User: How can a small helical binder hold a surface that mixes hydrophobic side chains with exposed loop backbone and positive charges? The target is an archaeal aminoacyl-tRNA deacylase.

Target sequence: MEKTNPMRHLDRLKIPYEAIYYDGQGLNGMEIAEANGQDPNRVFKSLMTMGKEKCYYCFLVPVSGELDLKKAAASVGEKSVSMLKSDQLLPLMGYVHGGCSPLCTKRPVTVVIDESAKKEDYMYFSAGKVGCQLKVKVEDLPKMMEFRFADIRRPESVQ

Starting minibinder: SGEPLTLEELRETASRMIREALRERGVPEEDIEEAAEDMADNAENMVYVGRKYGMTRAEFEELIEEFFRF

The predicted pose of the binder on its target:
Amino acid sequence: MEKTNPMRHLDRLKIPYEAIYYDGQGLNGMEIAEANGQDPNRVFKSLMTMGKEKCYYCFLVPVSGELDLKKAAASVGEKSVSMLKSDQLLPLMGYVHGGCSPLCTKRPVTVVIDESAKKEDYMYFSAGKVGCQLKVKVEDLPKMMEFRFADIRRPESVQ
Amino acid sequence: SGEPLTLEELRETASRMIREALRERGVPEEDIEEAAEDMADNAENMVYVGRKYGMTRAEFEELIEEFFRF
């Protein structure tokens, strides 16, 4: 219905995007990508974490993979990072589980995007509410937010 | 107060408490509606959580108070 704050952010910056709406209830990221006909390597989940007190980090990894917490901590110079609990997301980040965006968080976050995104010309991530994604050009990421690329994805089993 | 709020009650409560919190933070009355519009996404996410967990009025008001505490 209405534009989300991440959408308004991109509009103000004149960055092109496509809004994609879907029924996200009861589906995980892989199931959503499959239902929407999306390449799961281009669909990124935004994982909100905390390090030392009051330092928050948003890690983006493809829905086809999982965040490696040791690599994630190393990428930001922390000894460890831990996932924010569901009851912490709204008061700290302004988002809900399944609707977290790296854009427009309530408290500042450091954003790290899994380096696999570098291989893609476009990607998807949440628009800040359940059932809504943004499709954006990967080359436009530096225009919309401060971030870095790093290897933060758990390796796949070789067997 | 042991029954879950309806969707309409959740929306009304979030709308009211956001405006109250903005006033407590010193937002001039003439700017309240604009500031509340900037928080429409937060309000929607509050309502989403309240509905998902079947929150009572006391639980939902505490959720919103916690939002403004941090």

Reply: It has to cover nonpolar surface while giving partners to any polar groups it takes out of water. In the starting design, the binder's second helix meets the target's Asn5 and the loops around Gly94 and Lys129. Its third helix and tail lie against the target's Leu90, Pro91, Leu92, Lys106 and Arg107. All structures and outcomes here are computed predictions, untested by experiment.

User: What happens if binder Asn42 changes to Phe?

Reply: Predicted binding is much weaker. Asn42, in the second helix, only grazes the target's Gly94, and with Phe there the binder cannot be placed reliably. The ring may lack room in these surroundings. The starting sequence remains the working design.

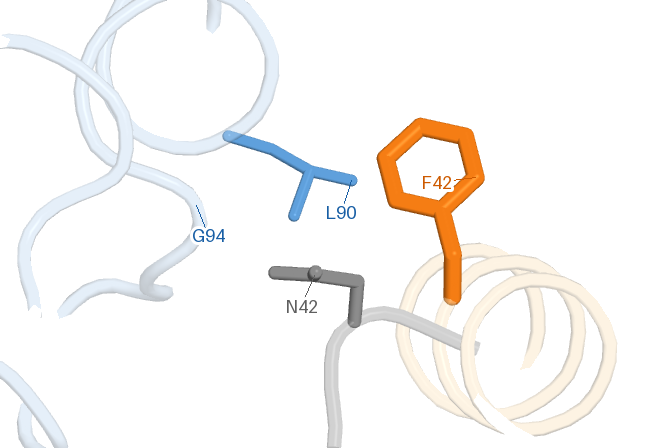
Asn42 to Phe is overlaid on the earlier pose near target Leu90 and Gly94, with the old side chain gray, the new one orange and target residues blue. The close-ups each come from a single predicted structure, whose polar contacts are dashed; the text goes by what most predictions agree on, which may be fewer bonds.

User: What about Asn45 to Tyr, Val49 to Phe and Phe70 to Asp together?

Reply: That variant is a large predicted loss and is set aside. Binder Asn45 hydrogen bonds to the backbone of target Gly94 and Gly128, Val49 rests against target Leu90 and Val96, and Phe70 meets target Leu92. After the changes, no dependable arrangement emerges. The new rings could crowd the second helix's contact face, but no single change can be blamed.

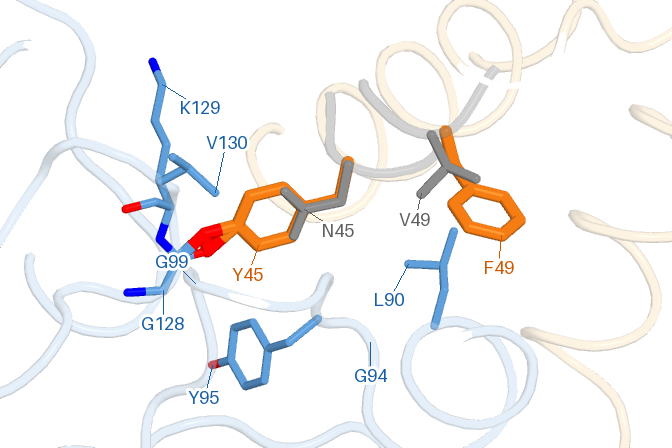
Asn45 to Tyr and Val49 to Phe are shown near target Leu90, Gly94 and Gly128.

User: And Val49 to Ala alone?

Reply: Predicted affinity is about the same. Ala hardly reaches the target's Leu90 and Val96, while binder Leu63 and Phe67 gain contact with target Pro91. Packing lost in one place may be recovered in another. The working design keeps Val49.

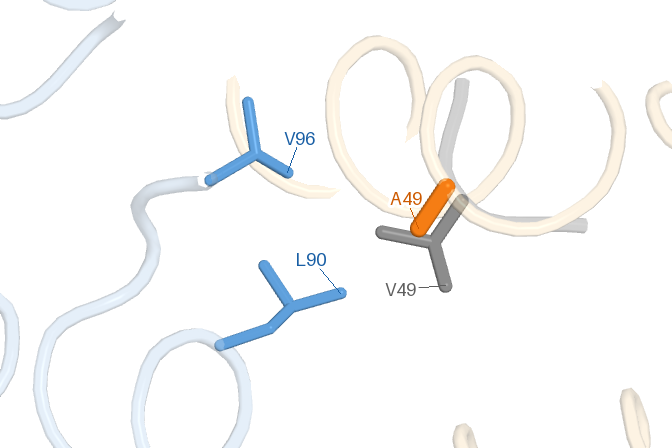
Val49 to Ala is shown beside target Leu90 and Val96.

User: How does Phe70 to Asn fare, at the binder's tail?

Reply: It brings a predicted gain. Like Phe, Asn touches target Leu92 and makes a backbone hydrogen bond to target Arg107. It also adds contact with target Pro91 and a backbone hydrogen bond to target Lys106. A smaller, polar residue may let the tail settle against this loop. Asn70 joins the working design.

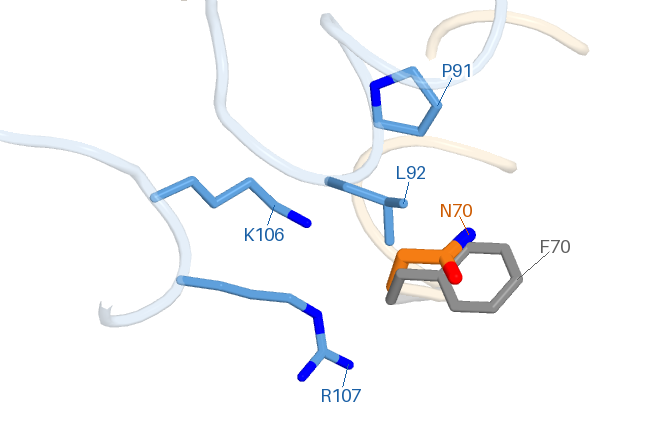
Phe70 to Asn is shown with target Pro91, Leu92, Lys106 and Arg107.

User: Suppose we combine Asp41 to Glu, Leu63 to Phe and Glu66 to Lys?

Reply: Predicted affinity is far lower, so none is kept. Binder Asp41 fits against target Thr4 and Asn5, hydrogen bonding to the latter's backbone. In the third helix, Leu63 and Glu66 touch target Leu90 and Pro91, respectively. The variant has no trustworthy placement, and the effects of a longer acid, a bulkier hydrophobe and a reversed charge cannot be separated.

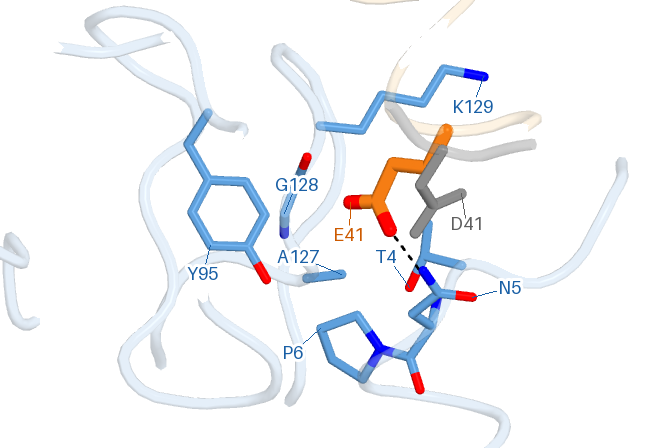
Asp41 to Glu is shown near target Thr4, Asn5 and Lys129.

User: What does Glu66 to Ala do?

Reply: It leaves predicted binding essentially unchanged. Ala touches target Pro91 as Glu does, which suggests that this contact needs only the base of the side chain. Glu66 stays.

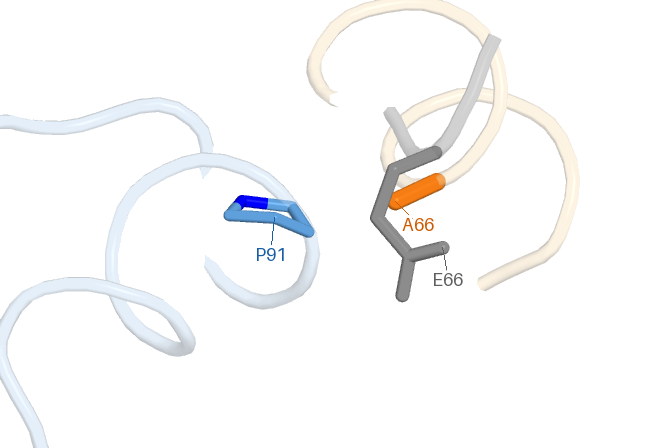
Glu66 to Ala is shown beside target Pro91.

User: With Asn70 in place, what comes of Asn42 to Phe?

Reply: The predicted loss is again large. In this working design, binder Asn42 hydrogen bonds to the backbone of target Gly94. A Phe side chain cannot make that bond, and the variant's position on the target is uncertain. The change is not carried forward.

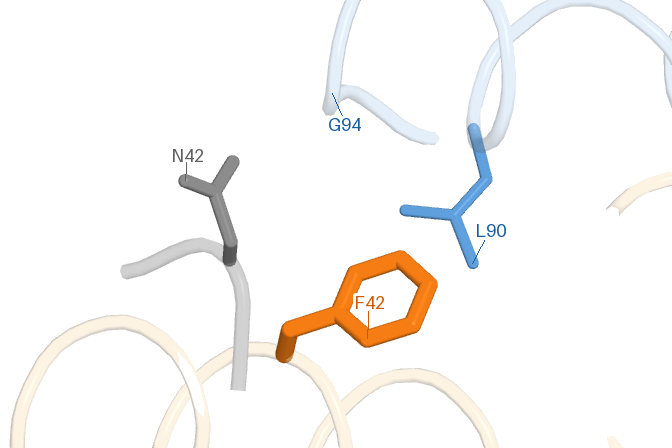
Asn42 to Phe is overlaid on the earlier pose beside target Leu90 and Gly94.

User: What if Glu44 changes to Asp?

Reply: Predicted binding is stronger. The shorter acid in the second helix keeps the salt bridge to target Lys129 and now also lies against that side chain. Binder Asp41 gains both packing and a salt bridge with the same lysine. Shortening seems to let the acids share Lys129, outweighing Asp44's closeness to the target's negatively charged Glu2. The working design takes Asp44.

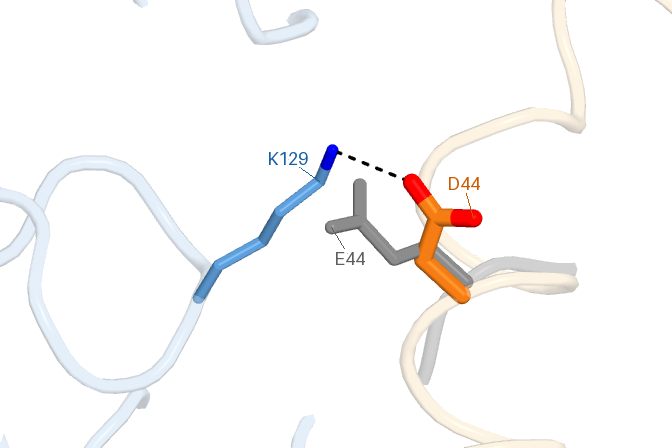
Glu44 to Asp is shown with target Lys129.

User: And Glu37 to Tyr, earlier in that helix?

Reply: Predicted affinity is lower. Glu37 has no lasting contact with the target, whereas Tyr leans on target Arg8. However, binder Asp41 loses its packing and salt bridge with target Lys129, so the new contact may cost a more useful one. Glu37 stays.

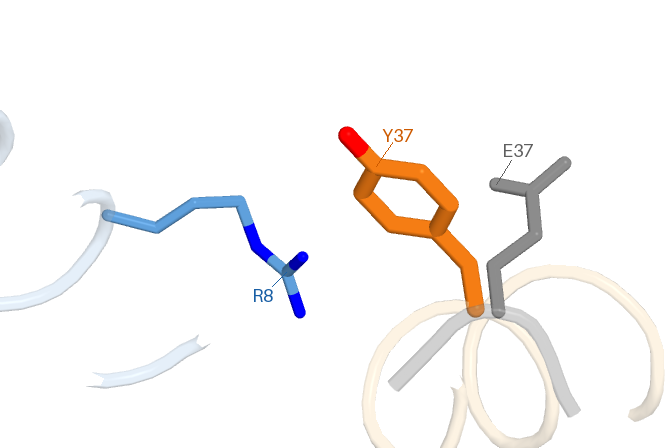
Glu37 to Tyr is shown next to target Arg8.

User: What about Thr13 to Val, Asn42 to Phe and Val49 to Ala together?

Reply: This variant is a predicted gain, and all three changes enter the working design. Phe42 gives up Asn's hydrogen bond but nestles against target Gly94 and Lys106. Ala49 only skims target Leu90 and Val96, and position 13, in the first helix, makes no regular contact before or after. Target Pro91 gains contact with binder Leu63 and Phe67 but loses it with Asn70, and Phe67 leaves target Leu90.

Since Phe42 alone is a large predicted loss, its effect depends on its surroundings. Trimming Val49 may let the binder settle so that the ring fits, although a contribution from Val13 cannot be excluded.

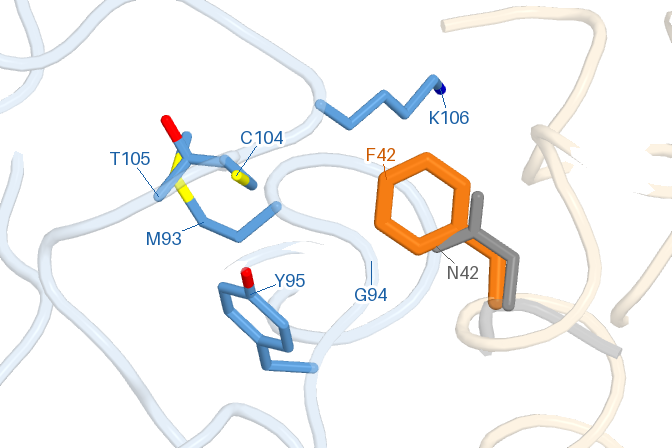
Asn42 to Phe is shown among target Met93, Gly94, Tyr95 and Lys106.

User: How does Tyr48 to Thr compare?

Reply: It gives weaker predicted binding. From the second helix, Tyr48 spans the target's Val96 and Val130, while the short Thr only brushes Val96. Binder Leu63 also loses contact with target Pro91. Covering these valines probably takes the ring's reach, and Tyr48 is retained.

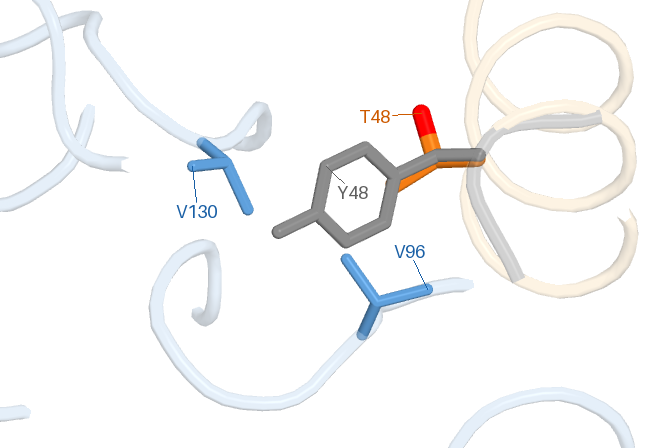
Tyr48 to Thr is shown with target Val96 and Val130.

User: What follows from Phe42 to Ala?

Reply: A large predicted loss follows. Ala does not maintain the ring's contacts with target Gly94 and Lys106, and the binder shifts. Target Asn5 loses its backbone hydrogen bond with binder Asp38 and its packing with binder Asp41. In this setting the ring appears to brace the wider interface, and Phe42 stays.

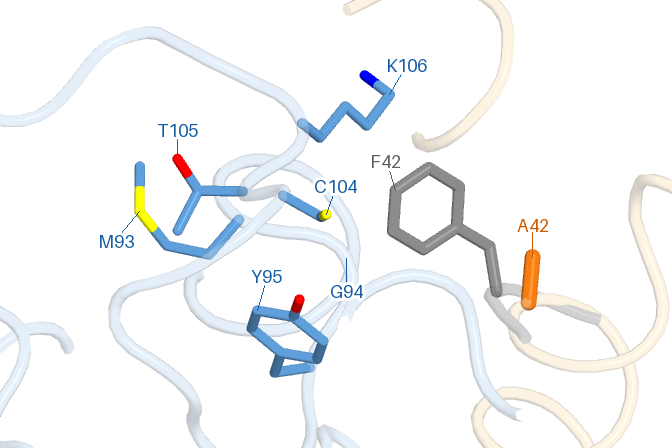
Phe42 to Ala is shown among target Met93, Gly94, Tyr95 and Lys106.

User: What if Asn45 to Ala comes with Tyr48 to Arg and Phe67 to Tyr?

Reply: Predicted binding is far weaker, and the variant is dropped. The binder sits differently: Ala45 lacks Asn's hydrogen bonds to target Gly94 and Gly128, and Arg48 does not cover the target's valines. Tyr67 keeps target Pro91 but loses Lys106. Removing polar anchoring and nonpolar packing together plausibly explains this, though each change's share is unknown.

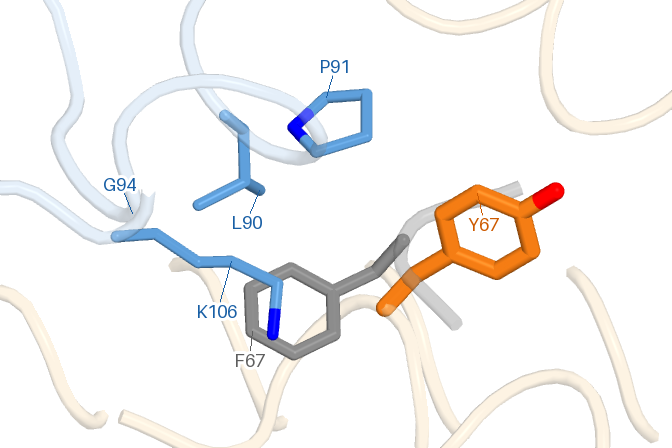
Phe67 to Tyr is shown near target Leu90, Pro91, Gly94 and Lys106.

User: And Phe67 to Leu by itself?

Reply: Predicted affinity is much lower. Leu preserves the packing and backbone hydrogen bond with target Lys106, but neither it nor binder Leu63 holds contact with target Pro91. Aromatic rings often stack well on proline, which may be why hydrophobicity alone is not enough in this part of the third helix. Phe67 remains.

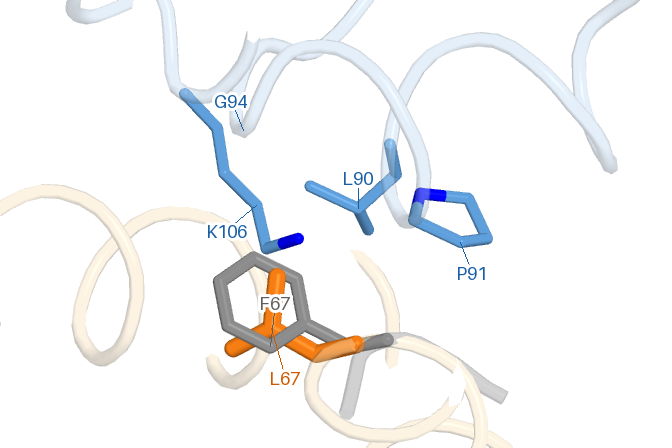
Phe67 to Leu is shown near target Leu90, Pro91, Gly94 and Lys106.

User: How about Asp41 to Gln, Tyr48 to Ile and Phe67 to Val?

Reply: Together they cause a large predicted loss and are not kept. The complex has no reliable arrangement from which to read new contacts. Gln lacks the charge that pairs Asp41 with target Lys129, and the other changes remove the rings covering target Val96, Val130 and Pro91. Any of these could contribute.

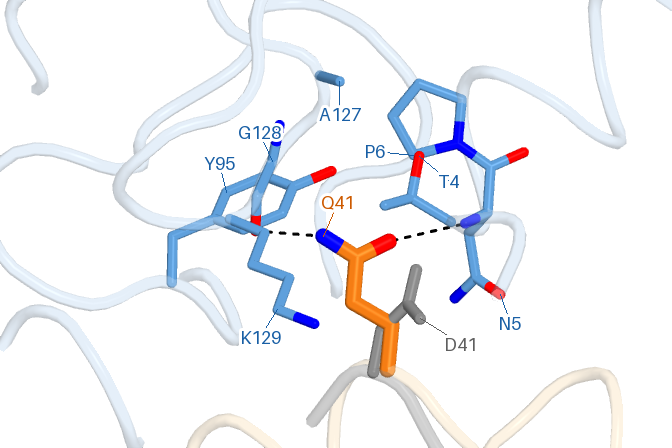
Asp41 to Gln is shown near target Thr4, Asn5 and Lys129.

User: What does Asp41 to Tyr do?

Reply: It makes predicted binding much weaker. Tyr still touches the target's Thr4 and Asn5, reaches its Pro6, Tyr95 and Gly128, and hydrogen bonds to Tyr95. Yet the bond to the Asn5 backbone disappears, and target Lys129 loses its salt bridges to binder positions 41 and 44. Binder Leu63 also leaves target Pro91. Broader contact apparently cannot replace these specific interactions, and Asp41 stays.

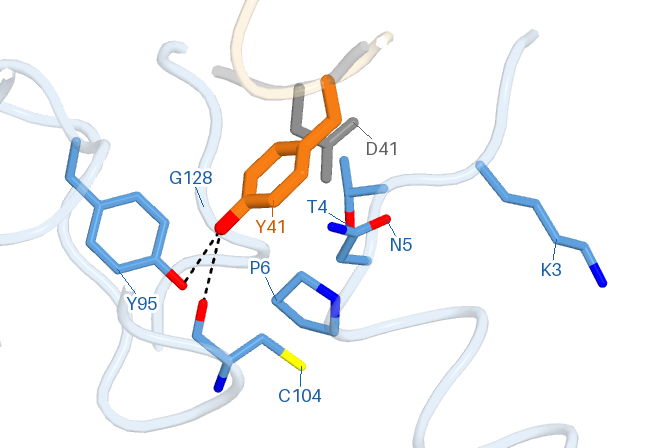
Asp41 to Tyr is shown with target Thr4, Asn5, Pro6, Tyr95 and Gly128.

User: Which design comes out best overall?

Reply: It is the working design carrying Thr13 to Val, Asn42 to Phe, Glu44 to Asp, Val49 to Ala and Phe70 to Asn. Its predicted affinity is far higher than the starting design's, and its interface is modelled with confidence.

Final sequence: SGEPLTLEELREVASRMIREALRERGVPEEDIEEAAEDMADFADNMVYAGRKYGMTRAEFEELIEEFFRN

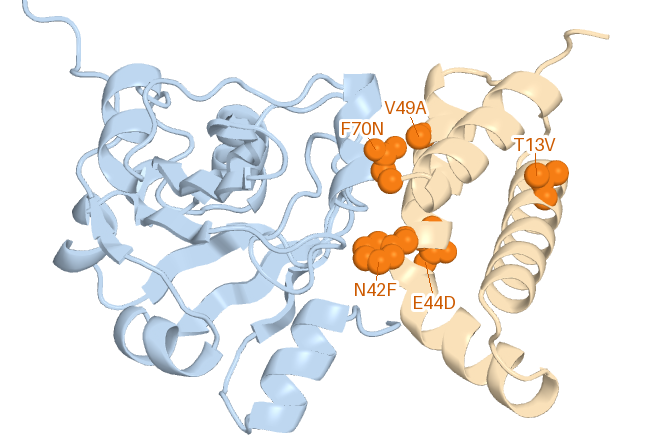
The whole final complex is shown with the target pale blue, the binder pale orange and side chains that differ from the start as orange spheres.

User: So what does this target want from a binder?

Reply: The predictions favor short acids at binder positions 41 and 44, sharing target Lys129, with Asp41 also bonding to the backbone of target Asn5. They favor aromatic rings on the nonpolar surfaces: Tyr48 across target Val96 and Val130, and Phe67 against target Pro91 and Lys106. Phe42 against target Gly94 and Lys106 is favored too, but only in the variants that also carry Ala49 and Val13. At the tail, Asn70 is preferred to Phe. Binder Asn45 supplies hydrogen bonds to the target's loop backbone, and binder Met46 and Leu63 cover target Leu90, although no variant isolates their value. Position 66 tolerates Ala.

The predictions argue against shrinking those rings, introducing Phe42 without its accompanying changes, or adding bulk that gains new contacts at the expense of the salt bridges to target Lys129.